Client: The target is NrdI, a flavoprotein involved in class Ib ribonucleotide reductase assembly, from Treponema pectinovorum: MKIIYATAHGSTRKFLDKLAVTDALELKDGSEKVSEDFILFTPTTGNGLVPENVKTFLKDNHLHLKAVVGNCSSARHAKTFGFAADSISQEYKVPVLFKYEGEGSQSDVTIMKNLIAAW

The starting design is a 65-residue minibinder: MLRMSKEDAKKYVRLYARNQRRGNAKALKLVIERMRRKYPNYSDEELIRAFGRAMKKYGPEVLKQ

The two are predicted to dock like this:
């Protein structure tokens, strides 16, 4: 299964490194096109919104979206925890597989590996 | 490896989706605890793998409802 991700401060990249994912596509401005099914990893912006590059990307590529994983900052955004992933799930009718905080704990890594083992 | 019936797999996916919609940050923990009680002879990793398969197969269908 293809992994595509956005990141604001590198936290998602660090989590993917812990998962030993070496071929994930990082979104830049969101103009990328894909022709294969994918799982999207995305942060939530400070106001609980979907990042603009993710919004742009999904407009053209959502038919290949199979699930979303939400990354959340630990500090000031408890009320908006993973809201970008929830919004994407509601709009495109795909599951939120997981939400994790920061760079991901070892427990988060173990859970995520087992969730996607058959994907 | 745990092989759930279609009925059970969809039930756990629905339970997860319902708790996610309600903002329950422990939705996955809740589902795994319920699975552990029905399937006590499986490790947590085996339960999580089985749930991941169920999400792949039934996730989109459940969310359309």
């Amino acid at each position: 299964m293809k992994i595509i991700y956005a990141t604001a401060h590198g936290s998602t990249r660090k989590f993917l490194d812990k998962l030993a994912v070496t071929d994930a596509l990082e979104l830049k401005d969101g103009s990328e096109k894909v022709s294969e099914d994918f799982i999207l990893f995305t942060p939530t912006t400070g106001n609980g919104l979907v990042p603009e590059n993710v919004k742009t990307f999904l407009k053209d590529n959502h038919l290949h979206l199979k699930a979303v994983v939400g990354n959340c900052s630990s500090a000031r955004h408890a009320k908006t925890f993973g809201f970008a992933a929830d919004s994407i799930s509601q709009e495109y009718k795909v599951p939120v597989l997981f939400k994790y905080e920061g760079e991901g704990s070892q427990s988060d890594v173990t859970i995520m590996k087992n969730l996607i083992a058959a994907w | 490896m745990l092989r759930m019936s279609k009925e059970d797999a969809k039930k756990y996916v629905r339970l997860y989706a319902r708790n996610q919609r309600r903002g329950n940050a422990k939705a996955l923990k809740l589902v795994i605890e319920r699975m552990r009680r029905k399937y006590p002879n499986y490790s947590d990793e085996e339960l999580i793998r089985a749930f991941g398969r169920a999400m792949k197969k039934y996730g989109p269908e459940v969310l359309k409802q």

Where does it sit?

Consultant: All structures and outcomes here are computed, so each verdict reflects a predicted interface and not a measured affinity. The binder's third helix lies against the target's Asn114, Leu115, Ala117, Ala118 and Trp119, and its loop from Lys93 to Leu97. From the first helix, binder Tyr16 and Gln20 reach that loop too, while Leu28 in the second meets target Phe98.

Client: What about leucine in place of Ile48, valine in place of Gly52 and phenylalanine in place of Lys56, all in the third helix?

Consultant: The calculation strongly disfavors this candidate. Originally, Ile48 rests against target Asn114 and Leu115, Gly52's backbone hydrogen-bonds to Trp119, and Lys56 meets Ala118 and Trp119. Afterward, no reliable pose emerges. Glycine's close approach may leave no room for valine, but the mutations cannot be separated.

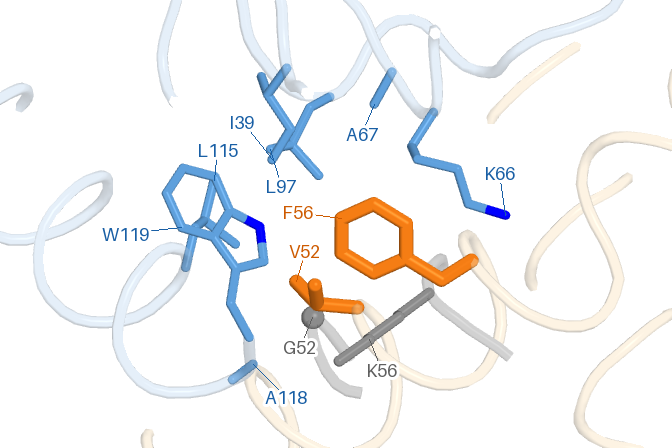
Phe56 and Val52 near target Leu97, Leu115 and Trp119, with old side chains gray, new ones orange and target residues blue. The close-ups each come from a single predicted structure, whose polar contacts are dashed; a bond that most other predictions lack is treated as absent in the text.

Client: And just glutamine in place of Lys56?

Consultant: That is predicted to be neutral, so the baseline stands. Glutamine gives up lysine's hydrogen bond to the backbone of target Ala118 but still touches Trp119, suggesting the bond is dispensable.

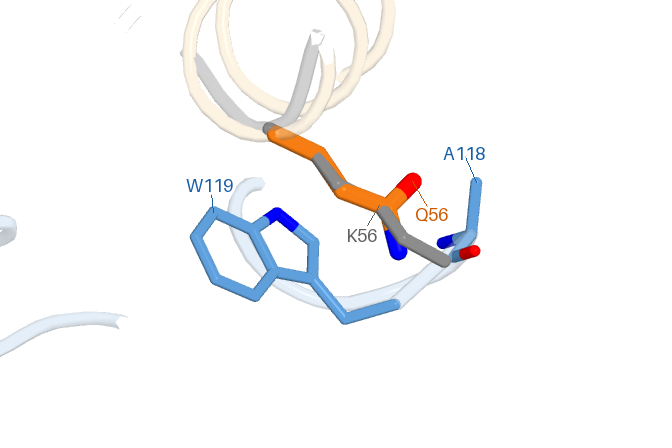
Glutamine in place of Lys56, beside target Ala118 and Trp119.

Client: Methionine in place of Gln20, in the first helix?

Consultant: Computed binding is about level, and the baseline stays. Methionine keeps glutamine's contact with target Val96 and also reaches Lys99, with no evident benefit.

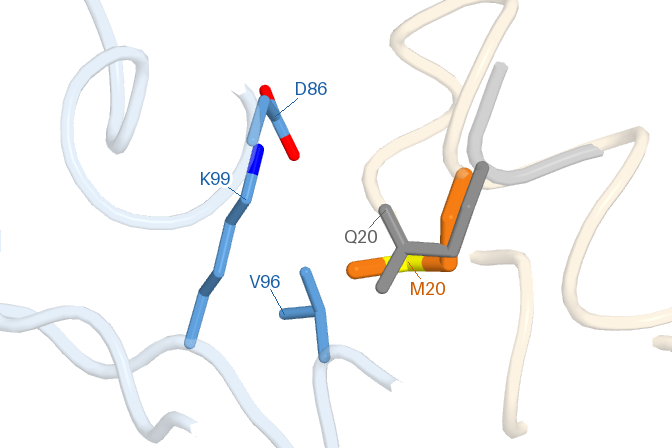
Methionine in place of Gln20, near target Val96 and Lys99.

Client: How does threonine in place of Met55 fare?

Consultant: Computed binding goes up, making this the baseline. Threonine retains methionine's contacts with target Pro95 and Leu97 and adds Trp119. Elsewhere, binder Tyr16 trades its hydrogen bond to the Val96 backbone for side-chain contact with Leu97, Ala25 reaches Phe81, and Ile48 reaches Ile111. A shorter, branched side chain may let the helix settle more snugly.

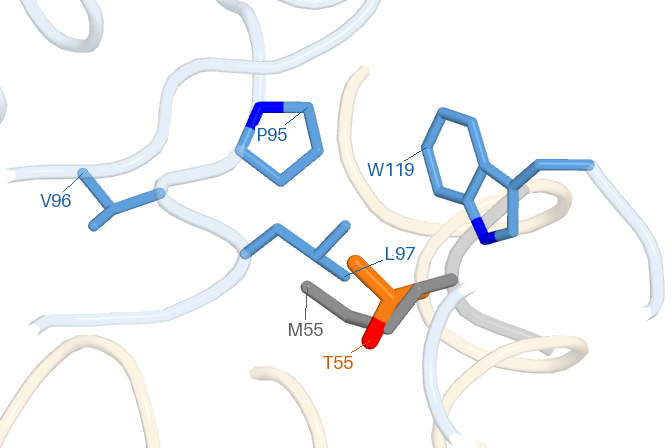
Threonine in place of Met55, among target Pro95, Leu97 and Trp119.

Client: Leucine in place of Lys56?

Consultant: It is expected neither to help nor to hurt, and is left out. The bond to target Ala118 disappears, as does binder Ala25's contact with Phe81. Like lysine and glutamine, leucine lies against Trp119, so charge seems unnecessary here.

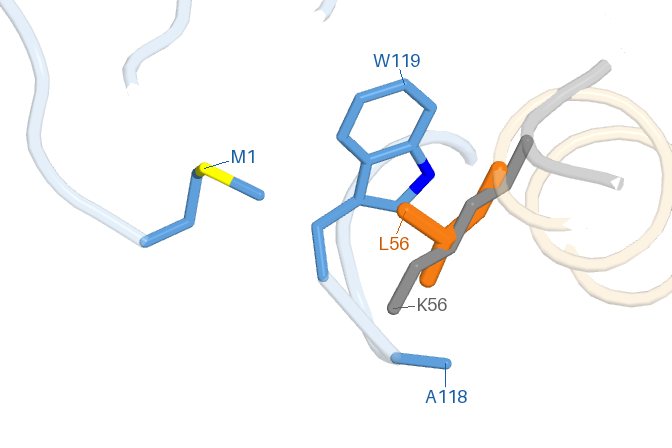
Leucine in place of Lys56, near target Ala118 and Trp119.

Client: Proline in place of Ile48?

Consultant: This is predicted to be severely deleterious and is dropped. Isoleucine nestles against target Ile111, Asn114 and Leu115, whereas the proline candidate has no dependable pose. Proline lacks the amide hydrogen a helix needs, so it probably distorts the main binding helix.

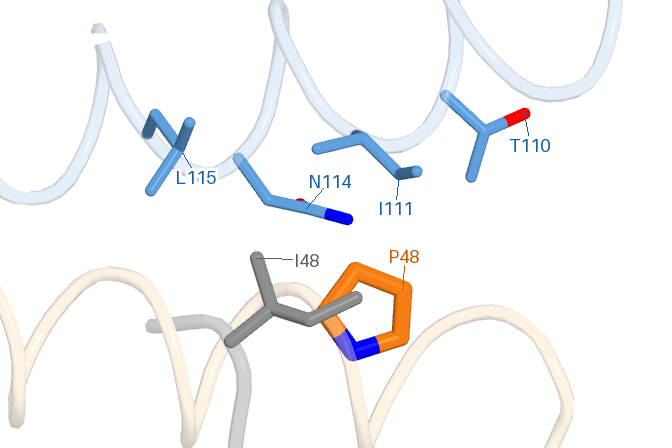
Proline in place of Ile48, facing target Ile111, Asn114 and Leu115.

Client: Next door, valine in place of Arg49?

Consultant: The calculation favors it, and it joins Thr55 in the baseline. Valine keeps arginine's contacts with target Asn114 and Ala117 but loses the hydrogen bond to Asn114. The binder's Ala25 and Ile48 also let go of Phe81 and Ile111, respectively. A compact nonpolar group may suit the small Ala117, though the contacts alone don't explain the gain.

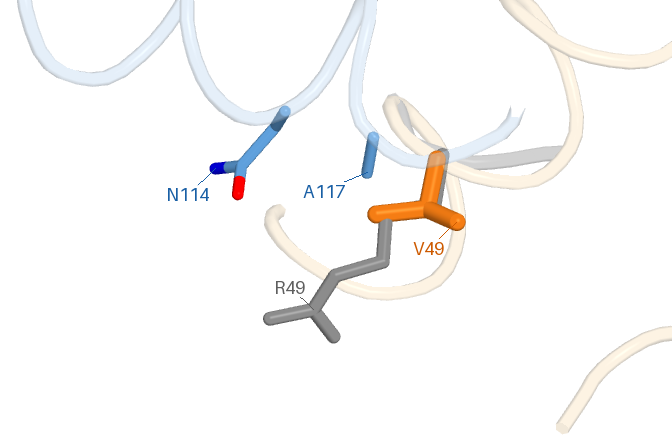
Valine in place of Arg49, beside target Asn114 and Ala117.

Client: What does methionine in place of Gln20 do on this baseline?

Consultant: Here computed binding goes down sharply, so glutamine stays. In this baseline Gln20 hydrogen-bonds to the backbone of target Val96, which methionine's side chain cannot do. Met20 touches Val96 and Lys99, bonding to the latter through its backbone, and Leu28 gains target Ile111. However, binder Val49, Thr55 and Lys56 lose their links to Ala117, Leu97 and Ala118, respectively. The same mutation may cost more now because glutamine has acquired an anchoring role.

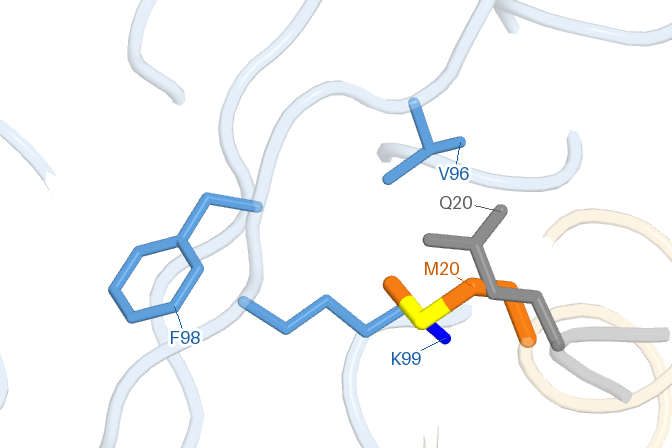
Methionine in place of Gln20, near target Val96, Phe98 and Lys99.

Client: Aspartate in place of Glu45, early in the third helix?

Consultant: It ties with the baseline by the score and isn't adopted. The shorter acid adds a hydrogen bond to target Asn114, which glutamate only touches, and the contacts with Phe81 and Ile111 return. More contacts need not mean better predicted binding.

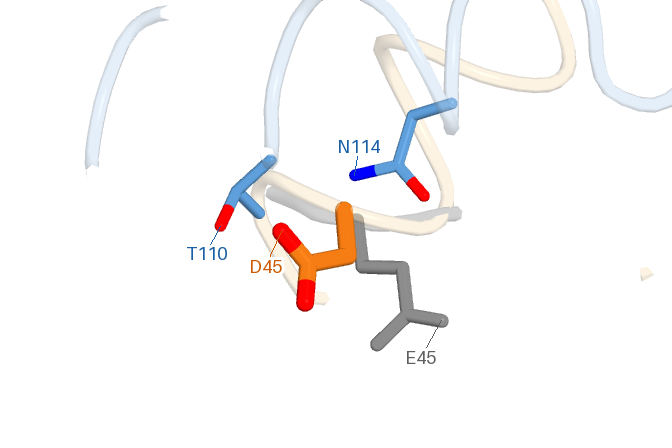
Aspartate in place of Glu45, near target Thr110 and Asn114.

Client: Methionine in place of Gly59, farther along that helix?

Consultant: That is expected to hurt badly, so glycine remains. Gly59 only grazes target Pro95, yet with methionine the complex has no convincing pose. A long side chain probably cannot fit where the helix passes the loop.

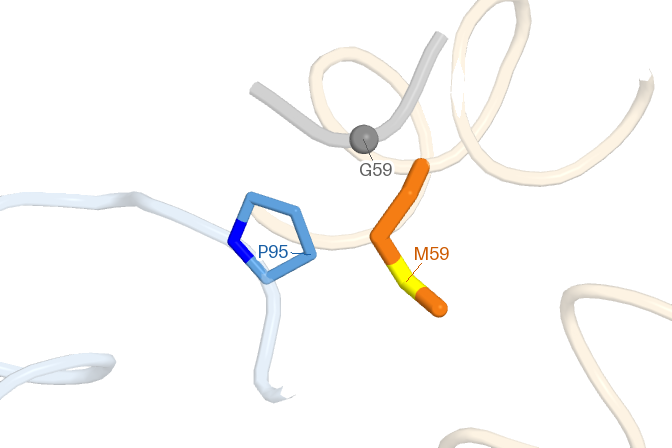
Methionine in place of Gly59, beside target Pro95.

Client: Suppose we combine lysine in place of Met4, methionine in place of Gln20 and threonine in place of Ile48?

Consultant: The candidate is far inferior by the score and is discarded. Position 4, in a binder loop, makes no lasting contact either way. The pose shifts: Met20 leaves target Val96 for Leu115, and Thr48 exchanges isoleucine's packing for a backbone hydrogen bond to Asn114. Binder Leu28 moves from Phe98 to Ile111, while Glu45 loses Asn114 and Val49 loses Ala117. Met20 alone is already costly on this baseline, so threonine's share is unclear.

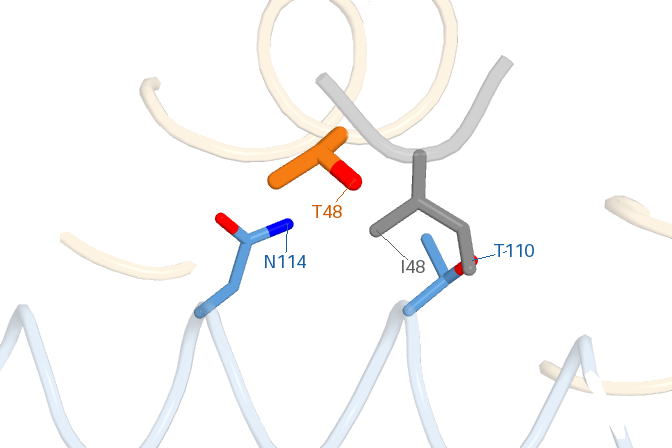
Threonine in place of Ile48 near target Thr110 and Asn114, with the old binder overlaid on the new pose.

Client: Glycine in place of Tyr16, methionine in place of Arg53 and arginine in place of Pro60?

Consultant: Together they are predicted to be deleterious, and none is kept. Glycine forfeits tyrosine's packing and hydrogen bond with target Leu97. Met53 touches Ala118 as arginine does, and Arg60 meets Val94 where proline only skims Lys93 and Pro95. Losing the tyrosine is a plausible cause, though it isn't isolated.

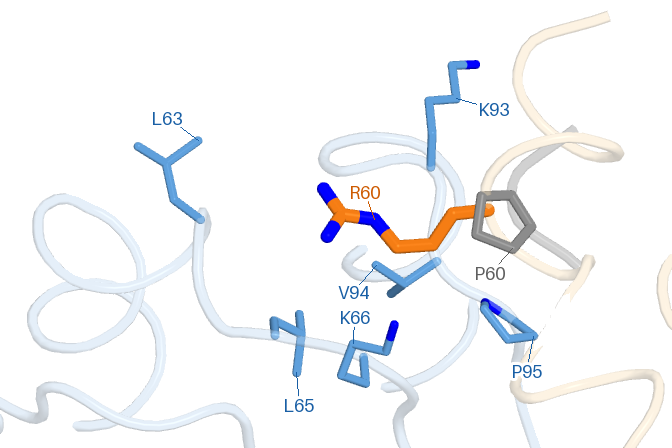
Arginine in place of Pro60, near target Lys93, Val94 and Pro95.

Client: Aspartate in place of Glu45, valine in place of Thr55 and glycine in place of Pro60?

Consultant: This combination is predicted to be beneficial and becomes the baseline. Asp45 hydrogen-bonds to target Asn114, and binder Ile48 regains Ile111. Valine keeps threonine's neighbors, Pro95, Leu97 and Trp119, with a methyl replacing the hydroxyl, which may suit that nonpolar patch. Gly60, like proline, just brushes Lys93 and Pro95. Aspartate alone is neutral, so the other mutations probably contribute, but neither can take sole credit.

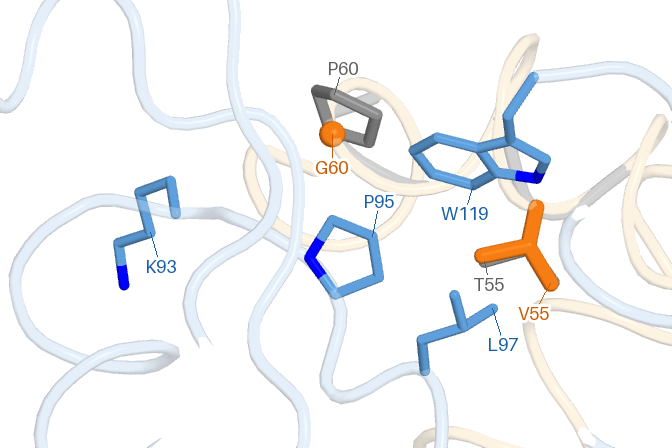
Valine in place of Thr55 and glycine in place of Pro60, near target Lys93, Pro95, Leu97 and Trp119.

Client: Then leucine in place of Asp45?

Consultant: Computed binding falls steeply, so aspartate stays. Leucine loses the hydrogen bond to target Asn114 and hardly reaches it or Thr110, although binder Lys56 gains a bond to the Trp119 backbone. Since glutamate serves without that Asn114 bond, the likelier need is an acidic or polar side chain at this polar spot.

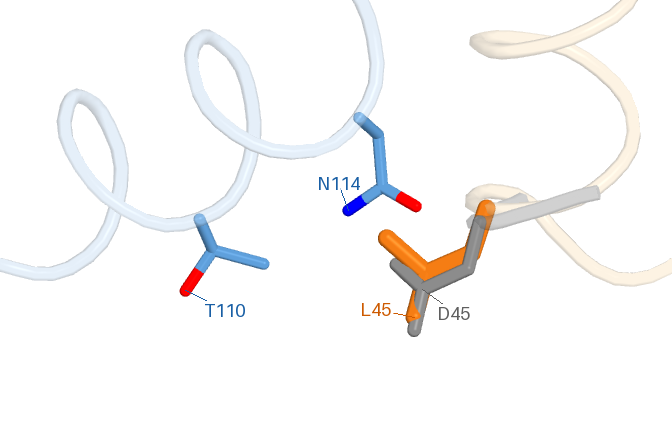
Leucine in place of Asp45, near target Thr110 and Asn114.

Client: Valine in place of Ile48, leucine in place of Gly52 and valine in place of Lys56?

Consultant: These are heavily disfavored by the calculation and set aside. Val48 retains only target Ile111. Leu52 meets Leu97 and Leu115 but loses glycine's bond to Trp119, while Val56 touches Ile39, Leu97 and Trp119. The pose shifts, and although binder Arg53 takes over the bond to Ala118, Tyr16 and Gln20 lose their hydrogen bonds to the target loop. Bulk at 52 may push the helix aside, though it again comes with other mutations.

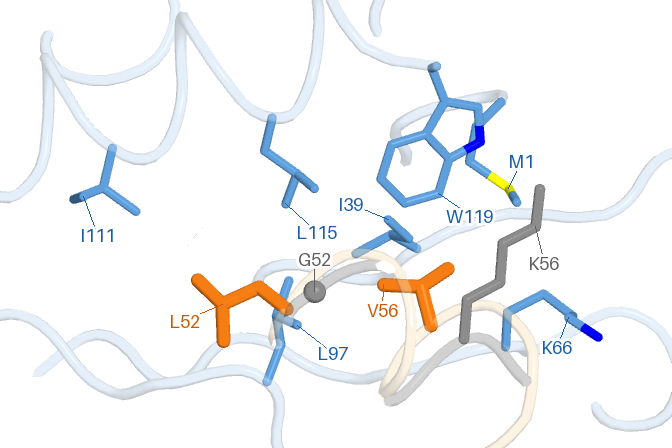
Valine in place of Lys56 and leucine in place of Gly52, among target Ile39, Leu97, Leu115 and Trp119.

Client: Arginine in place of Lys56?

Consultant: The prediction is neutral, leaving the baseline unchanged. Arginine preserves lysine's contacts and adds a hydrogen bond to the backbone of target Trp119. Such bonds at the target's chain end seem to matter little.

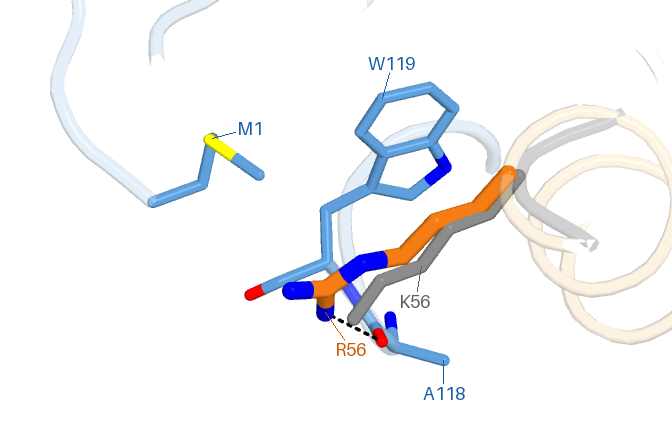
Arginine in place of Lys56, near target Ala118 and Trp119.

Client: Phenylalanine in place of Ile48?

Consultant: Computed binding holds steady, and isoleucine stays. The ring keeps target Ile111 and Asn114 but loses Leu115, so this spot apparently accommodates another large hydrophobic shape.

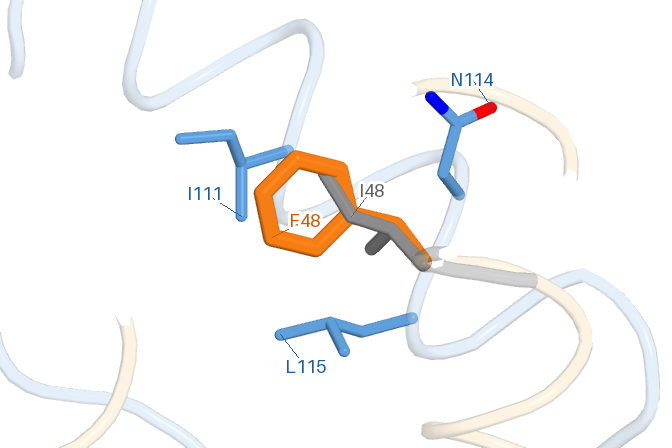
Phenylalanine in place of Ile48, beside target Ile111, Asn114 and Leu115.

Client: Which design comes out best overall?

Consultant: The one carrying Asp45, Val49, Val55 and Gly60, which is far superior to the start by the score and has a confidently predicted interface: MLRMSKEDAKKYVRLYARNQRRGNAKALKLVIERMRRKYPNYSDDELIVAFGRAVKKYGGEVLKQ

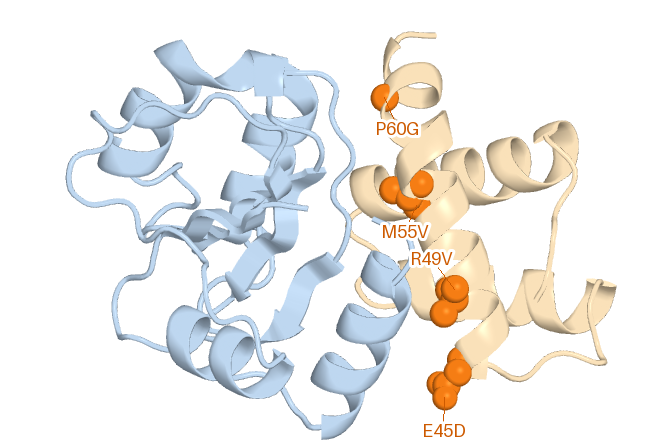
The final complex, with the target pale blue, the binder pale orange and side chains that differ from the start as orange spheres.

Client: So what does this target want from a binder?

Consultant: The predictions favor a closely seated third helix, with a compact, branched side chain at binder position 55 against target Pro95, Leu97 and Trp119, valine at 49 by Ala117, and isoleucine or phenylalanine at 48 against Ile111. Position 45 prefers an acid beside Asn114. Position 56 accepts lysine, arginine, glutamine or leucine against Trp119.

They also favor keeping binder Gln20 and probably Tyr16, which hydrogen-bond to the target backbone at Val96 and Leu97. Avoid proline at 48, leucine at 45, methionine at 20 once glutamine makes its bond, and bulk at Gly59. Gly52 is probably best left alone too, though that evidence comes only from combined mutations.